Scientist: The target is complement C1q-like protein 4 from Procambarus clarkii: MSPRGLIMAALLVISTQQDVTLPTETGFRPRPMVTVSPPTTDSNTTLPALAPGSDVAFTVKKAANLTMTLPATVIFQEVVTNAGEAWHQNSSEFVVPVDGGYFLTFNAVGGNSSDFTMALLKNKVPQVTAYGTLSHFEHSSNSVFLELHRGDVVSLQLQEGMIYDHPFNETYTTFTGFLVYHI

The starting minibinder is: MTGNELFERFITAVLNAFGFDPDDPRVQEIIDRFRDEDGNFSGSREDMSAFARAIHAYARARRQ

A model of the two together, with the target as the first chain:
Amino acid sequence: MSPRGLIMAALLVISTQQDVTLPTETGFRPRPMVTVSPPTTDSNTTLPALAPGSDVAFTVKKAANLTMTLPATVIFQEVVTNAGEAWHQNSSEFVVPVDGGYFLTFNAVGGNSSDFTMALLKNKVPQVTAYGTLSHFEHSSNSVFLELHRGDVVSLQLQEGMIYDHPFNETYTTFTGFLVYHI
Amino acid sequence: MTGNELFERFITAVLNAFGFDPDDPRVQEIIDRFRDEDGNFSGSREDMSAFARAIHAYARARRQ
């Protein structure tokens, strides 16, 4: 019958029961789309603490090999969501603004006739790894739930191989994270 | 990736973080609260947050 649990105060029922594929950048119905405006000058400043209950979420996309020297930080070219302003575009890092439990997930596609190894790092320490086998444009991903503390730095690192992203039309490399609960 | 697939990845990540066995009947009971009548998950962020909170509450209850 209904998909909702009575304990849940949230309105679980969106009026459709169809499987919702992950939305495109323009289809995030459950929350307002964040209009991104510009300034990126947080390299030398103390990060502001967010008030309790403030939203923290990012989605970034479009990354390809930018250097032949590995291991290298995966550099994302586009910001889809940056609630709480915790994604630092100039370094391609998520700098945790508040203690909490966070869900982090990433997807990548290997280059033609290449493997790849990509790790999610917390303070430069690998947490989970995605491996794409030697193939033609193989997709690989991983996800992790982490309790993080303010000031922790999360990034993706390409450790081996090559990744591919389409220069114009399609998006293969993505990285999303969001605050699930405060601690 | 579908919302159902995303939520399944999220469940796995949360259970791993807390060290819970997905085959535990109490864990399965919590998971089932988030299924619709076809057995699918919405994949909404609200449901993901509620699931993680329910697992966190379960973890606290077991420590007593």

Colleague: All structures and outcomes here come from computation, not experiment.

Scientist: In the binder, loop residue E37 has no lasting target contact, and R53 in helix 3 grazes target V180 and Y181. How does E37P+R53I change affinity?

Colleague: It probably lowers it greatly, and no reliable pose emerges. Proline may strain the loop, or isoleucine may suit the helix poorly, but their effects can't be separated.

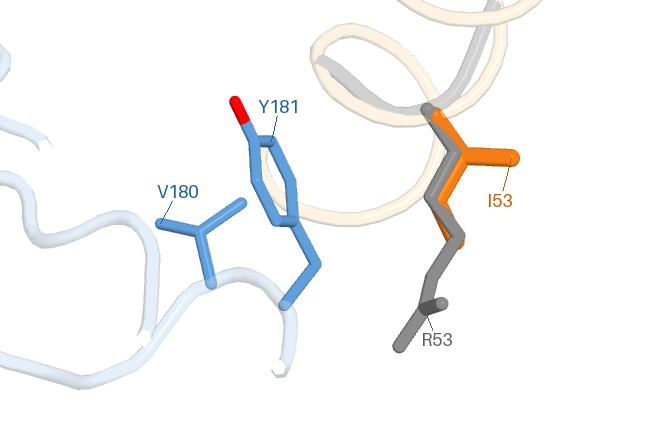
R53I overlaid on the earlier pose near target V180 and Y181, with the old side chain gray, the new orange and target residues blue. Each close-up shows one of several predicted models, with close polar atoms joined by dashes; a bond that most other predictions lack is treated as absent in the text.

Scientist: Binder V14 and A17, in helix 1, rest on target F145. Binder R45, in helix 3, forms a salt bridge with target D55, lies against F178 and hydrogen-bonds to the L179 backbone. How does V14E+A17D+R45K fare?

Colleague: Far worse in the predictions, with no trustworthy pose. Two carboxylates beside an aromatic ring would be costly to bury, and lysine may not reproduce arginine's hydrogen bonds.

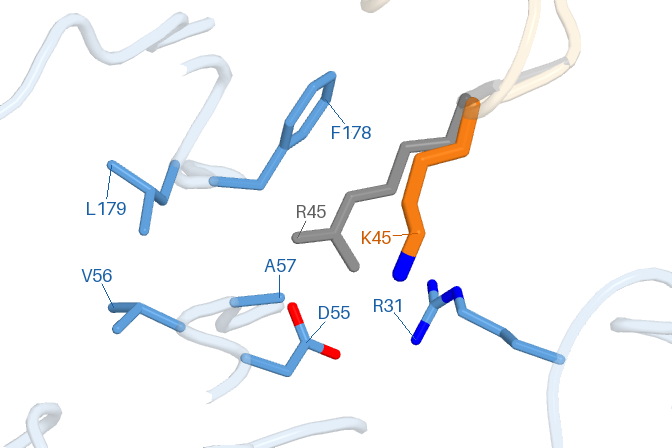
R45K overlaid on the earlier pose, with target D55, F178 and L179.

Scientist: Binder L6, in helix 1, sits against target F103, while loop residue R35 has no steady contact. What would you expect L6I+R35A to do to binding?

Colleague: Probably nothing, so the baseline stays. The pose shifts, but I6 still meets target F103, suggesting either hydrophobic shape serves. A35 makes no steady contact.

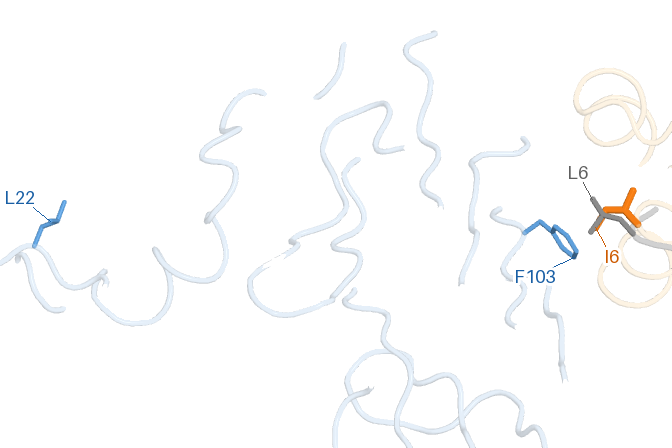
L6I with target L22 and F103.

Scientist: In helix 3, binder S49 brushes target V180, and binder H56 brushes target Y181. After S49L+H56K, is binding more or less avid?

Colleague: More avid, the model suggests, and this becomes the baseline. In a shifted pose, L49 packs against target V180 and Y181, while K56 lies on Y181 and forms a salt bridge with target E147. Lysine offers both a hydrocarbon stem for the ring and a charge for the acid, though either mutation could be responsible.

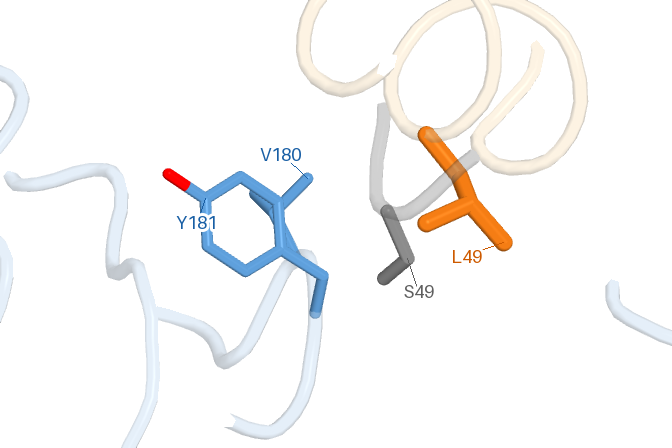
S49L with target V180 and Y181.

Scientist: Consider V14A, at the binder valine resting on target F145. Does it raise, lower or preserve binding?

Colleague: It lowers predicted binding sharply, leaving no dependable pose. This lone mutation removes just two methyl groups, so their cover of target F145 likely matters.

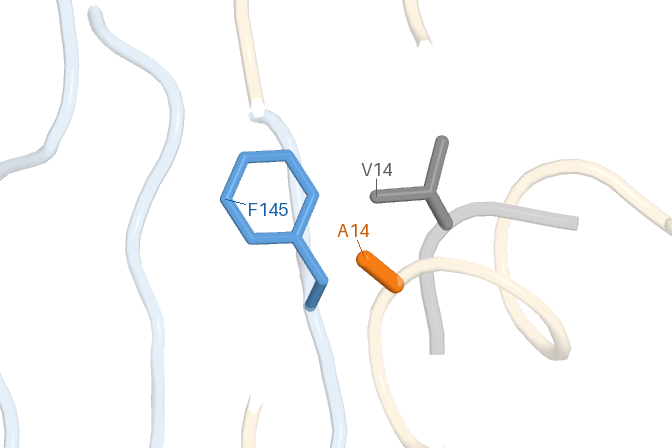
V14A with target F145.

Scientist: Binder A13 nestles against target F103, V144 and F145, and binder A52 against target Y181. Loop residue S44 has no stable contact. Does A13I+S44Q+A52W sacrifice binding strength?

Colleague: Yes, heavily, by prediction, and no convincing pose remains. The alanines may occupy spaces too tight for larger side chains, though neither is changed alone.

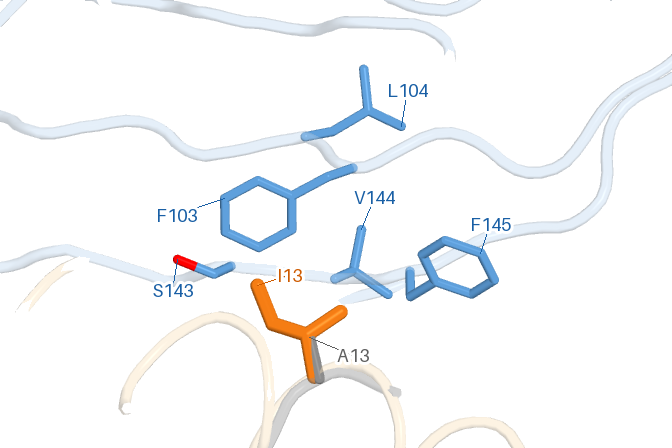
A13I overlaid on the earlier pose, with target F103, V144 and F145.

Scientist: Binder R33, in helix 2, has no persistent target contact. How does R33E change affinity?

Colleague: It probably raises it, and R33E joins the baseline. The pose shifts, but E33 has no persistent contact either, so the contacts don't explain the gain.

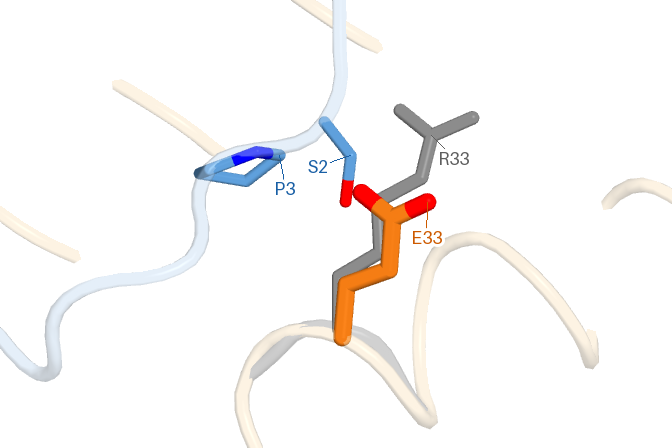
R33E near target S2 and P3, with the old binder overlaid on the new pose.

Scientist: How does R35M, at that binder loop arginine without a steady contact, fare against the baseline?

Colleague: It is predicted to fare worse. The binder takes a different pose, with M35 still lacking a steady contact. Since alanine was tolerated here alongside L6I, lost charge alone seems an unlikely cause.

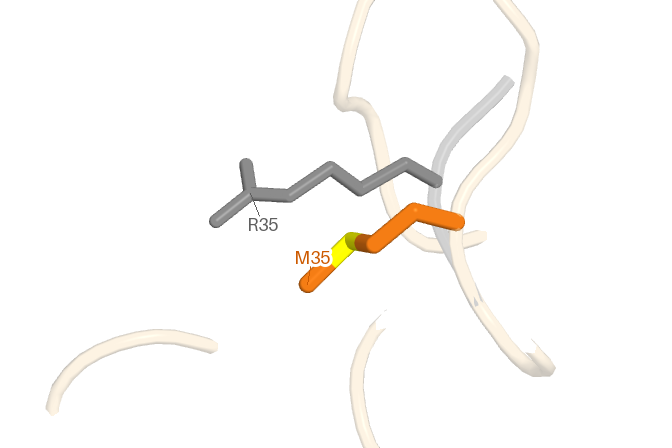
R35M, with no target residue close enough to draw.

Scientist: Binder M1 makes no regular contact. In helix 3, E46 skims target T24, and M48 lies on target F178. What would you expect from M1A+E46Y+M48Q?

Colleague: Probably much weaker binding, and no pose is reliable. A polar amide replacing methionine against an aromatic ring is a plausible cause, but the other mutations may contribute.

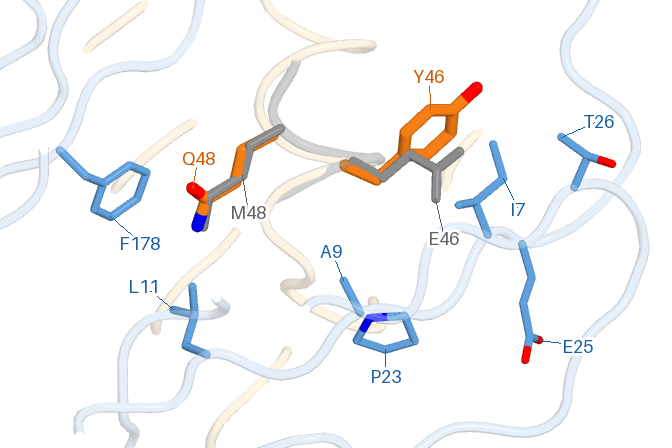
E46Y and M48Q overlaid on the earlier pose, with target residues including P23, E25 and F178.

Scientist: Binder T2 has no lasting contact, while K56 pairs with target E147 and leans on Y181. After T2Y+K56Q, is binding more or less avid?

Colleague: Much less avid in the model, with no credible pose. Neutral glutamine cannot form the salt bridge, which may explain it, though T2Y is also present.

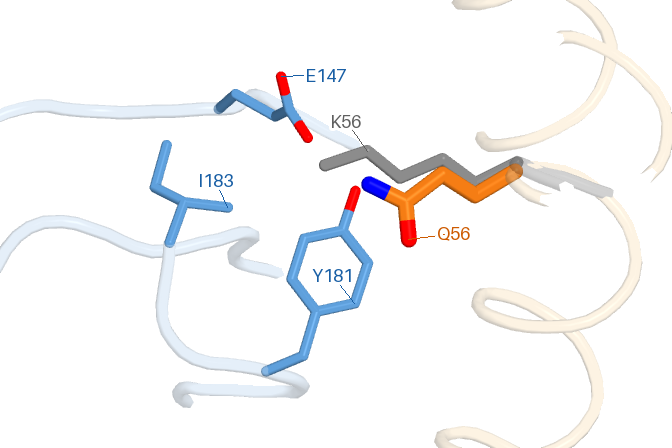
K56Q overlaid on the earlier pose, with target E147, Y181 and I183.

Scientist: Binder A17 touches target F145, while F34 in helix 2 and R60 in helix 3 have no steady contacts. Does A17F+F34M+R60K raise, lower or preserve binding?

Colleague: It raises predicted binding, and all three are carried forward. The pose shifts, and F17 spreads across target F145, L146 and E147, while M34 and K60 gain no steady contacts. Broader coverage of that strand is the likeliest reason, although A17F isn't isolated.

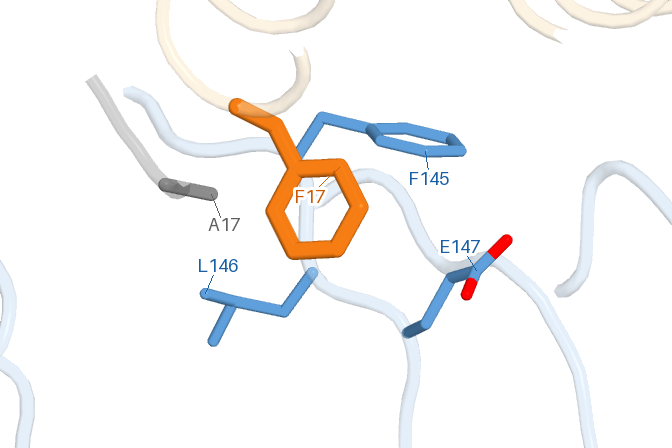
A17F with target F145, L146 and E147.

Scientist: In helix 2, binder E29 has no stable contact, and E33 now rests on target I7. Binder K56 still engages target E147 and Y181. Does E29M+E33Q+K56M sacrifice binding strength?

Colleague: Yes, the predicted loss is large, and no pose is convincing. Methionine resembles lysine's stem without its charge, again pointing to the salt bridge, though two binder acids disappear too.

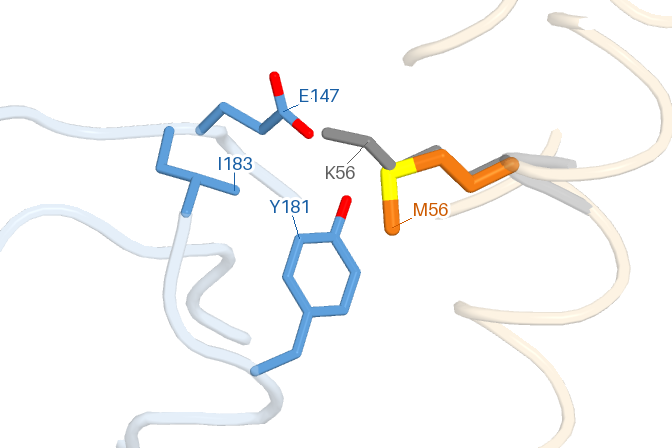
K56M overlaid on the earlier pose, with target E147, Y181 and I183.

Scientist: Binder R9, in helix 1, hydrogen-bonds to target S141. Binder D32 has no steady contact, and L49 sits on target V180 and Y181. How does R9Q+D32N+L49S change affinity?

Colleague: It probably raises it, making this the baseline. Q9 only grazes target F103, T105 and S143, and N32 has no steady contact. The restored S49 touches target V180 and hydrogen-bonds to its backbone. As the pose shifts, binder A52 reaches target F145 and binder R53 settles on target Y181. Perhaps the smaller serine lets helix 3 seat more closely. Leucine is evidently dispensable, hinting that H56K drove the earlier gain.

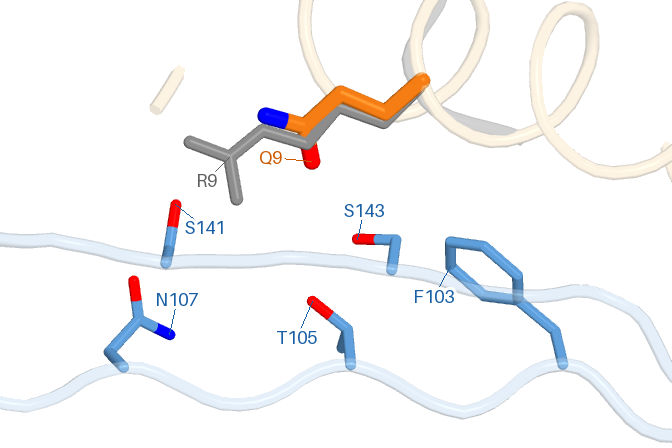
R9Q with target F103, T105, S141 and S143.

Scientist: Binder F10, in helix 1, packs against target F103, F145 and V180. Binder A52 meets target F145 and Y181, and binder K56 meets target E147 and Y181. How does F10S+A52E+K56V fare?

Colleague: Far worse by prediction, without a dependable pose. It removes a central ring, puts an acid against aromatics and gives up the salt bridge, and any of these could be enough.

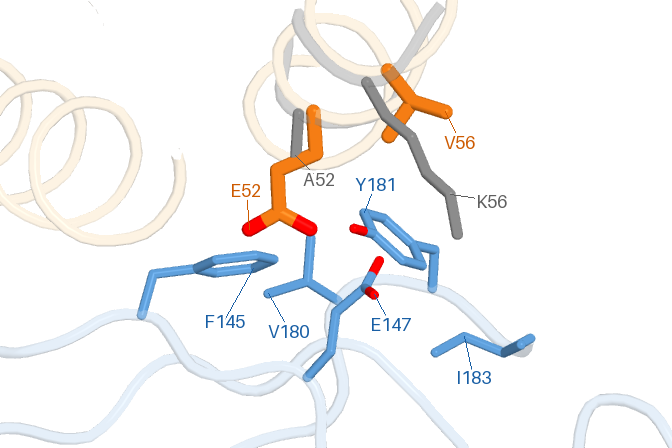
A52E and K56V overlaid on the earlier pose, with target F145, E147 and Y181.

Scientist: Binder Q9 grazes target F103, T105 and S143, and binder F18, in helix 1, brushes target F145, E147 and Y181. Binder R45 holds target D55, F178 and L179. What would you expect from Q9Y+F18Y+R45S?

Colleague: Probably much weaker binding. In a shifted pose, Y9 just touches target F103, Y18 hydrogen-bonds to target E147 and Y181, and S45 touches only target P3. Losing the arginine's contacts likely outweighs those new hydrogen bonds.

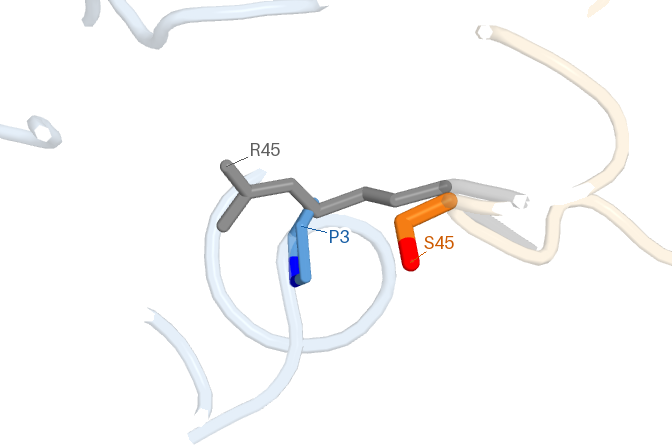
R45S near target P3, with the old binder overlaid on the new pose.

Scientist: Binder Q9 and F18 make those same light contacts, and A13 fits against target F103, V144 and F145. After Q9A+A13S+F18M, is binding more or less avid?

Colleague: Far less avid, the model suggests, and no pose is trustworthy. Serine may bury an unpaired hydroxyl in a hydrophobic spot, though the other two mutations could share the blame.

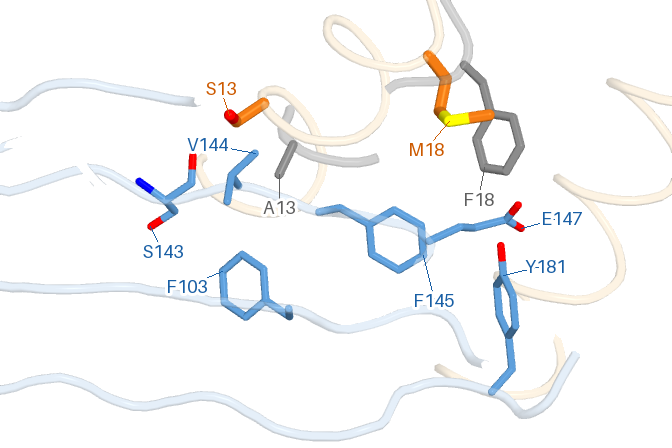
A13S and F18M overlaid on the earlier pose, with target F103, V144, F145 and Y181.

Scientist: Which design is best overall?

Colleague: The baseline carrying R9Q+A17F+D32N+R33E+F34M+H56K+R60K, which has a confident modelled interface and is predicted to bind far better than the start: MTGNELFEQFITAVLNFFGFDPDDPRVQEIINEMRDEDGNFSGSREDMSAFARAIKAYAKARRQ

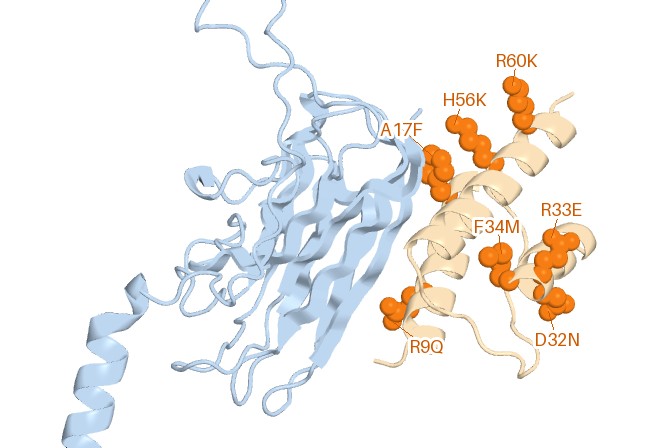
The final complex, with the target pale blue, the binder pale orange and side chains that differ from the start as orange spheres.

Scientist: What does this target want from a binder?

Colleague: The predictions favor hydrophobic cover, from helices 1 and 3, for the target's strand residues F103, F145, F178, V180 and Y181. On the binder, that means leucine or isoleucine at 6, phenylalanine at 10 and 17, valine at 14, methionine at 48 and small alanines at 13 and 52. Polar contacts flank this patch: binder R45 pairs with target D55, binder K56 with target E147, and binder S49 with the target's V180 backbone, while binder R53 lies on target Y181.

They argue against shrinking binder V14, enlarging A13 or A52, putting polar groups into the hydrophobic patch, or replacing R45 or K56. Of these cautions, only the first rests on a single mutation; the others are inferred from combined mutants.